Interface edits in a minibinder against Streptomyces GrpE

The target is the GrpE protein of Streptomyces, or possibly one domain of it. Its site is a largely helical surface of leucines, valines and alanines bordered by charged side chains.

Target sequence: MPSTPPGAGTPTSASPTPTPPPLTAPVALEADALVELATAVWRLCNKVEAAEGTSAGVRRHLDAVVDALVESGVQTRSYDGTVFDPGLRMRVLAYQPMAGLERDEVVETVRPAVYLRGTPLALGEVIVGTPQEESDEAGGVAQ

Starting binder, 89 residues in three helices: GVVEMRIRDIYRFDKSSAFIRALAKIAREIEDGLDDEGMSDEKLERMLKKFLRILKNFLEFELENRSNGRDDERIERRIRRIEEALEDD

In silico complex, binder last:
């Protein structure tokens, strides 16, 4: 049975706290755990997909895990191979000049974006490849 | 003043976080084990089943404590799908 809380206490007008407290600590803790779960499952899927010879039983159970997360409203998003768009909310870890690129593009997603029922919980973390500038090389070597 | 939260609200929040952390731990252990040649398909499948059993327990908790009745059939269907996945080994 729920109990009625006692009356309000006297407000405290001064606090010697040197740093501001977290505004949403319980929600942030749950969000961190959920991001950790989604990221680990995402990485597991990538490794199983890249591996050859993974048993049908493993794939079936992993599919069930992924389906269960999706049905709970947990979604991950990868950006590999997409044109880099400043309008996409993501954290760029590095820009890497690469041969063969015509424009900035995401060449690796290191951590996925994570959503819960459409609410962003984590930004994707990516490496952006950039077009490599052609350089004019002088013919001789001085010295 | 401090306003006391209802005990039931604290219990629901704490329990949900515990399930999520347990699932995340298993997923990290599986991922880490894949980089280590000690993870056989049999062990990997066993750990995936453990993940599914914990998730089933979480859905059962949601059905009993957090469902508003309207979602009961959907949650029950999800539990059945997990049970079926666990039986087809």
């Amino acid at each position: 049975m729920p109990s009625t809380p006692p009356g309000a206490g006297t407000p405290t007008s001064a606090s010697p706290t040197p740093t501001p407290p977290p505004l949403t600590a319980p929600v942030a803790l749950e969000a961190d755990a959920l991001v950790e779960l989604a990221t680990a499952v995402w990485r597991l899927c990538n490794k199983v997909e890249a591996a050859e010879g993974t048993s049908a039983g493993v794939r079936r159970h992993l599919d069930a895990v992924v389906d269960a997360l999706v049905e709970s409203g947990v979604q991950t998003r990868s950006y590999d191979g997409t044109v880099f768009d400043p309008g996409l909310r993501m954290r760029v870890l590095a820009y890497q000049p690469m041969a063969g690129l015509e424009r900035d593009e995401v060449v690796e997603t290191v951590r996925p974006a994570v959503y819960l029922r459409g609410t962003p919980l984590a930004l994707g973390e990516v490496i952006v490849g950039t077009p490599q500038e052609e350089s004019d090389e002088a013919g001789g070597v001085a010295q | 003043g401090v306003v006391e939260m209802r005990i039931r609200d604290i219990y629901r929040f704490d329990k949900s976080s515990a399930f999520i952390r347990a699932l995340a731990k298993i997923a990290r252990e599986i991922e880490d084990g894949l980089d280590d040649e000690g993870m056989s398909d049999e062990k990997l499948e066993r750990m995936l089943k453990k993940f599914l059993r914990i998730l089933k327990n979480f859905l059962e908790f949601e059905l009993e404590n957090r469902s508003n009745g309207r979602d009961d059939e959907r949650i029950e269907r999800r539990i059945r799908r997990i049970e079926e996945a666990l039986e087809d080994d």

All structures and outcomes here are computed, not measured. Each design modifies the best design so far, and its edits are carried forward only if they improve on it. Residues belong to the binder unless assigned to the target.

The first design is Ser16Ile/Leu48Tyr/Asp88Glu. Leu48 in helix 2 rests against target Val58, His61 and Leu62, while Ser16 and Asp88 graze target Glu30 and Arg60, respectively. The binder shows a large loss in predicted affinity. Tyr48 keeps the same neighbors and Glu88 gains a salt bridge, but the binder shifts and loses hydrogen bonds to target Ser55 and His61. Tyrosine may be too bulky here, though it is not tested alone.

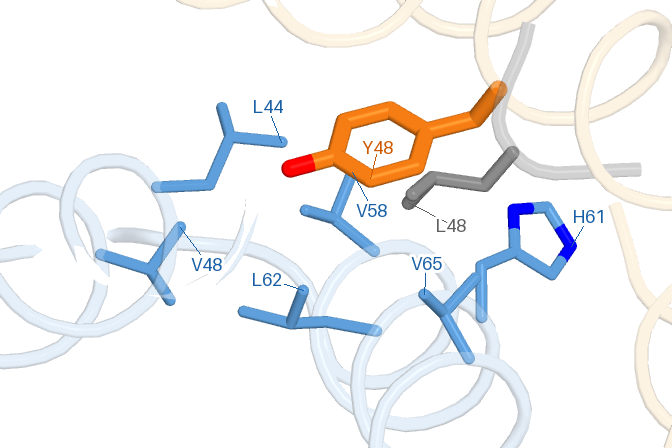
Leu48Tyr near target Val58, His61 and Leu62, with the old side chain gray, the new one orange and target residues blue. In every panel, a dashed line is a polar contact in that particular model; some don't hold up in repeat predictions, and the text doesn't count them.

In Ser16Tyr/Arg28Met/Leu52Val, the original Ser16 lies near target Glu30, Arg28 pairs with target Glu36, and Leu52 covers target Ala64 and Val65. These edits are predicted to strongly disfavor binding. Tyr16 finds no steady partner, the salt bridge disappears, and Val52 reaches only target His61. Lost charge pairing and thinner nonpolar packing may both contribute.

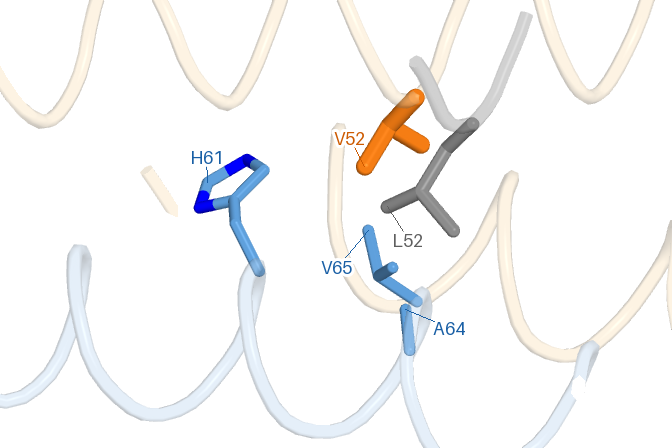
Leu52Val with target His61, Ala64 and Val65.

Phe13Ile replaces a helix 1 ring that lies against target Pro26 and Glu30. The modelled binder is about as sticky as before. Ile13 only brushes target Glu30, suggesting that the ring's packing is dispensable.

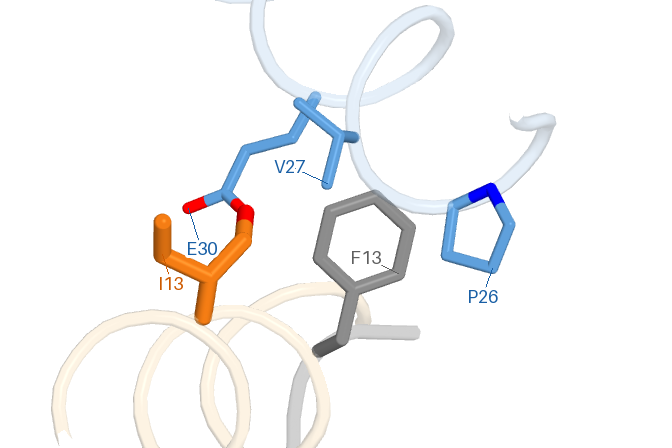
Phe13Ile with target Pro26, Val27 and Glu30.

Asp89Gln alters the last residue, which forms a salt bridge with target Arg60. It neither helps nor hurts predicted binding. Gln89 makes no lasting contact, so this charge pair at the chain's end probably adds little.

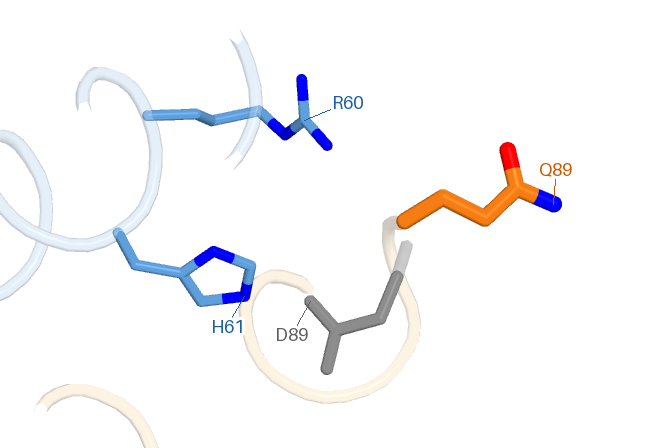
Asp89Gln with target Arg60 and His61.

Leu34Gly/Lys49Thr/Ala85Asn spans all three helices. Leu34 contacts target Leu44 and Lys47, while Lys49 and the Ala85 backbone engage target His61. Predicted affinity falls. Asn85 hydrogen-bonds to target Arg60 and His61, but Gly34 loses contact and Thr49 retains little. The lost packing, perhaps with glycine's tendency to loosen helices, may outweigh the new bonding.

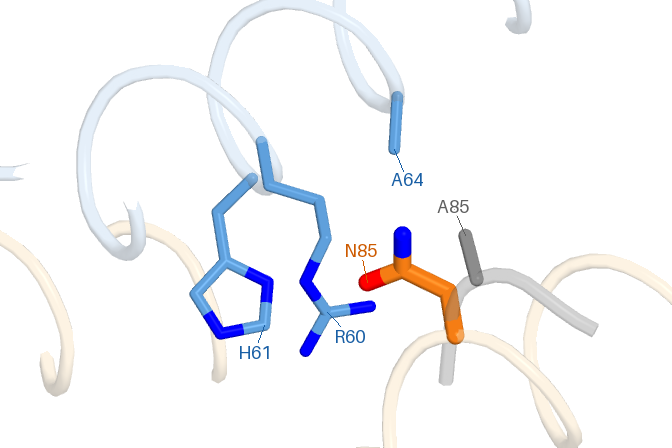
Ala85Asn with target Arg60, His61 and Ala64.

Next is Ala24Ile/Glu45Asn/Leu52Met. Ala24 skims target Ala33, Glu36 and Leu37, Glu45 hydrogen-bonds to target His61, and Leu52 covers target Ala64 and Val65. The combination is computed to be binding-neutral. Ile24 packs more closely, Asn45 keeps the hydrogen bond, and Met52 meets target His61 and Val65. However, the binder shifts and Leu34 loses its packing, so gains and losses may cancel.

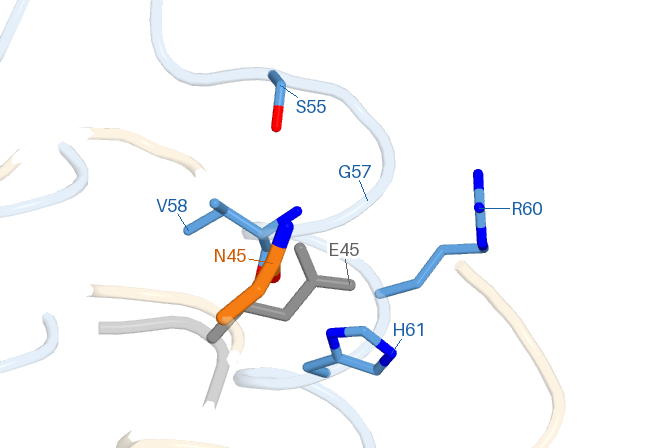
Glu45Asn with target Gly57, Val58 and His61.

Glu4Met/Arg21Phe/Ala24Val changes helix 1, where Glu4 has no steady partner and the other two lightly touch the region around target Ala33. Predicted stickiness is essentially unchanged. Phe21 settles on target Leu29 and Ala33, and Val24 on target Glu36 and Leu37. The contacts do not explain why this added packing brings no gain.

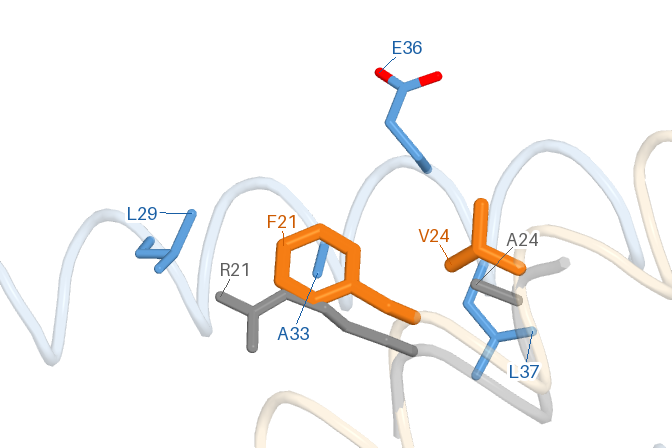
Arg21Phe and Ala24Val with target Leu29, Ala33, Glu36 and Leu37.

Asp35Tyr replaces a helix 1 residue with no stable target contact. Computed binding is neither helped nor hurt. The ring only grazes target Lys47, probably too lightly to matter.

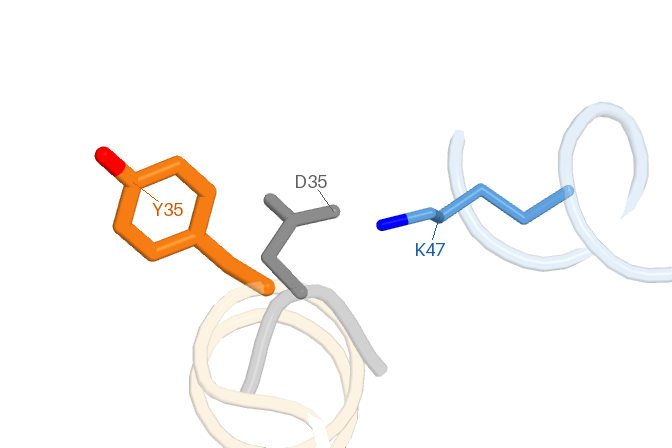
Asp35Tyr beside target Lys47, with the old binder overlaid on the new pose.

Glu4Asp/Phe51Ile/Leu52Phe changes the noncontacting Glu4 and two helix 2 residues. Phe51 sits against target Leu37, Val41 and Val65, and Leu52 against target Ala64 and Val65. Expected affinity drops sharply. Ile51 retains only target Val65, Phe52 adds target His61, and the binder shifts. This nonpolar patch may need the large ring specifically at position 51.

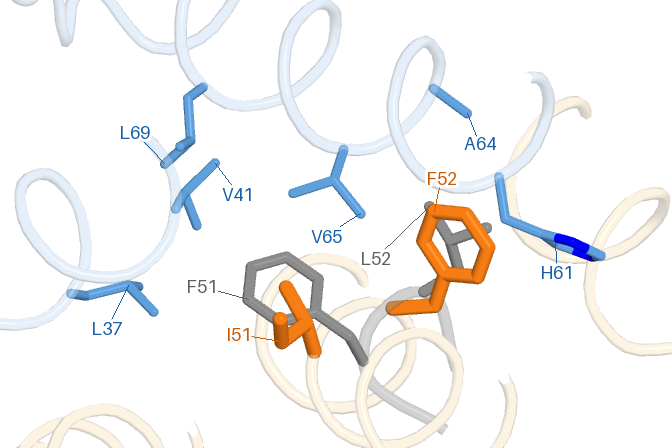
Phe51Ile and Leu52Phe with target Leu37, Val41, His61, Ala64 and Val65.

In Phe13His/Leu34Trp/Leu48Val, the original Phe13 touches target Pro26 and Glu30, Leu34 meets target Leu44 and Lys47, and Leu48 meets target Val58, His61 and Leu62. The edits strongly disfavor modelled binding. His13 keeps target Glu30 and Trp34 widens its contacts, but Val48 holds only target His61 and the pose moves. Valine may underfill the space that leucine occupies.

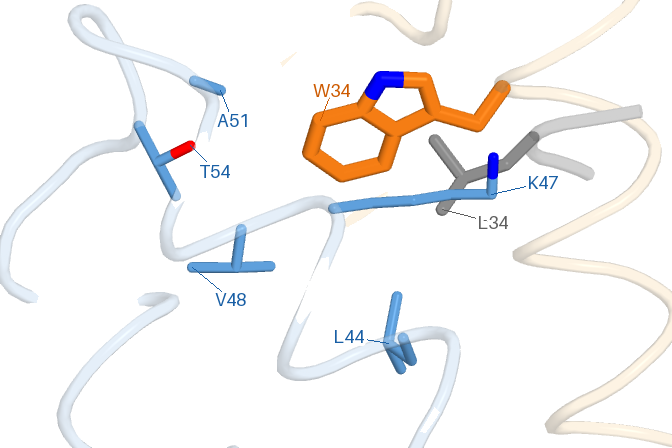
Leu34Trp with target Leu44, Lys47, Val48 and Ala51.

Phe13His/Gly38Asn/Asp71Leu again replaces the ring on target Pro26 and Glu30, along with a loop residue and a helix 3 residue that lack steady contacts. The binder is predicted to be stickier, and this becomes the best design so far. His13 rests on target Pro26, while Asn38 and Leu71 stay off the interface. The contacts do not explain the gain, and no single edit can be credited.

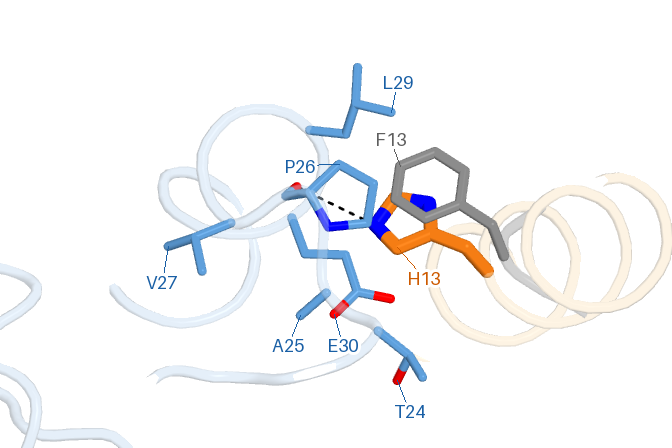
Phe13His with target Pro26, Val27 and Glu30.

Arg81Lys changes a helix 3 residue that forms a salt bridge with target Glu71. It neither helps nor hurts predicted binding. Lys81 preserves the bridge, suggesting that either positive side chain serves.

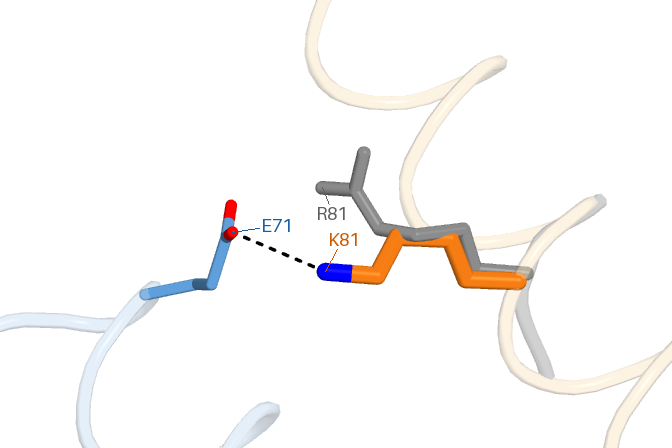
Arg81Lys with target Glu71.

Arg81Thr/Asp88Gly/Asp89Gln follows. In the best design so far, Arg81 pairs with target Glu71, Asp88 bonds to target Arg60 and His61, and Asp89 has no steady partner. The binder loses predicted affinity. Thr81 leaves the interface, and Gly88 and Gln89 merely brush target Arg60. Since Asp89Gln alone is neutral in the starting binder, the salt bridges lost at 81 and 88 are the likelier cause.

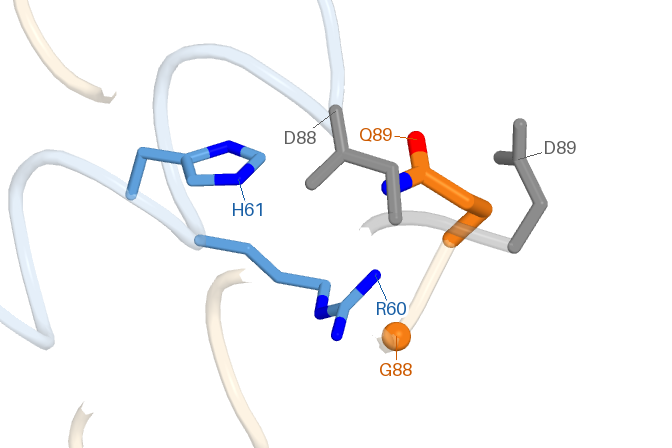
Asp88Gly and Asp89Gln with target Arg60 and His61.

Glu31Tyr replaces a helix 1 residue that touches target Ala40 and forms a salt bridge with target Arg43. The edit favors predicted binding and is carried forward. Tyr31 lies against target Arg43, Leu44 and Lys47, with a backbone hydrogen bond to that lysine. A broad ring probably suits the leucine and the long carbon stems of the basic residues, more than repaying the lost charge pair.

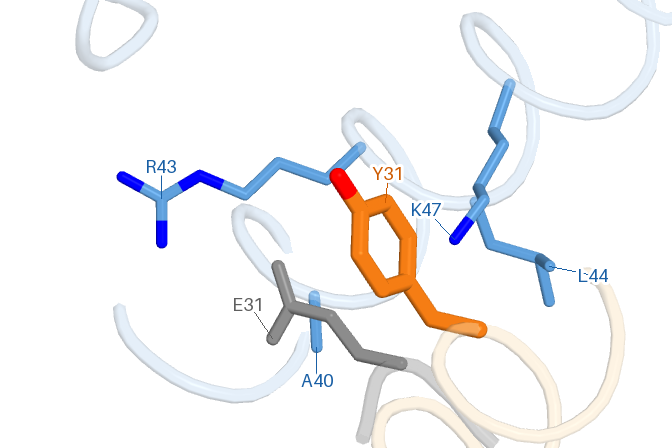
Glu31Tyr with target Ala40, Arg43, Leu44 and Lys47.

Leu23Trp/Tyr31Ile/Asp88Asn changes that tyrosine, along with Leu23 on target Leu37 and Asp88, which pairs with target Arg60. The modelled binder becomes less sticky. Trp23 gains no new partner, Ile31 loses target Lys47, and Asn88 touches target Arg60 without a salt bridge. Either loss could contribute, as could tryptophan's bulk.

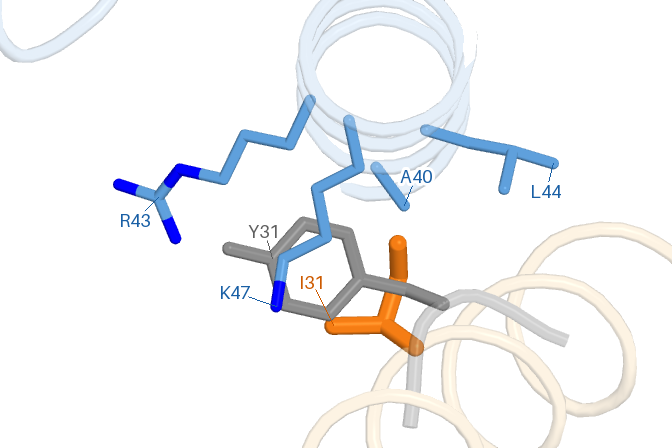
Tyr31Ile with target Arg43, Leu44 and Lys47.

Ser17Ala edits a helix 1 serine that hydrogen-bonds to the backbone of target Glu30. Computed binding is neither helped nor hurt. Ala17 nestles against target Leu29 and Glu30, apparently an even trade of polar bonding for packing.

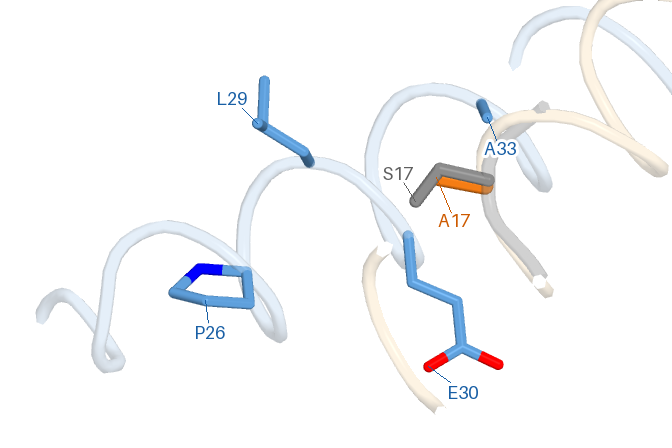
Ser17Ala with target Pro26, Leu29, Glu30 and Ala33.

Ile20Phe changes a helix 1 residue lying among target Glu30, Ala33, Leu34 and Leu37. The binder gains predicted affinity, and the edit is kept. Phe20 has the same neighbors and probably fills the space beside the small alanine more completely, although some contacts elsewhere are lost.

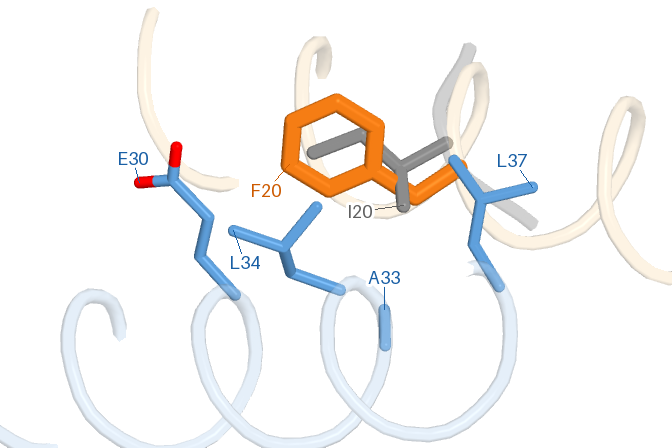
Ile20Phe with target Glu30, Ala33, Leu34 and Leu37.

The best design overall carries Phe13His/Ile20Phe/Glu31Tyr/Gly38Asn/Asp71Leu. It is predicted to bind far better than the starting binder, and its interface is modelled with confidence.

Final sequence: GVVEMRIRDIYRHDKSSAFFRALAKIAREIYDGLDDENMSDEKLERMLKKFLRILKNFLEFELENRSNGRLDERIERRIRRIEEALEDD

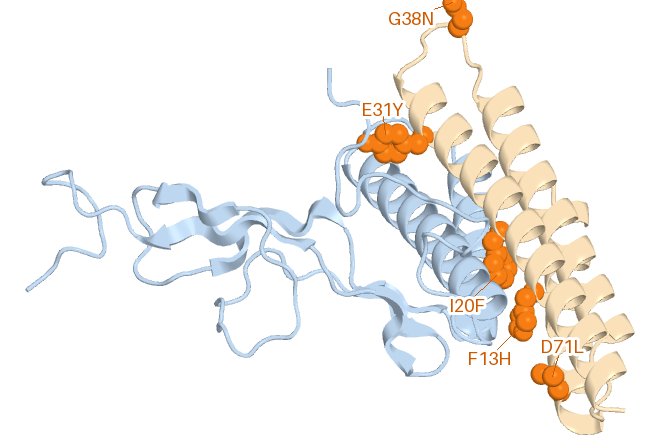
The final complex, with the target pale blue, the binder pale orange and side chains that differ from the start as orange spheres.

Against this target, the predictions favor aromatic residues at two helix 1 positions, each supported by a single edit: Phe20 beside target Ala33, Leu34 and Leu37, and Tyr31 across target Arg43, Leu44 and Lys47. In helix 2 they favor keeping nonpolar Leu48 and Phe51 against the patch that includes target Val41, Val58, Leu62 and Val65, with leucine or possibly methionine at 52. At the edge, they appear to favor a positive residue at 81 for target Glu71 and aspartate at 88 near target Arg60.

The changes to avoid, all inferred from combined edits, are resizing Leu48, shrinking Phe51, placing valine or phenylalanine at 52, putting glycine at 34, and removing several salt bridges together. Extra nonpolar bulk at positions 21, 24 and 35 brings no predicted benefit in the designs tried.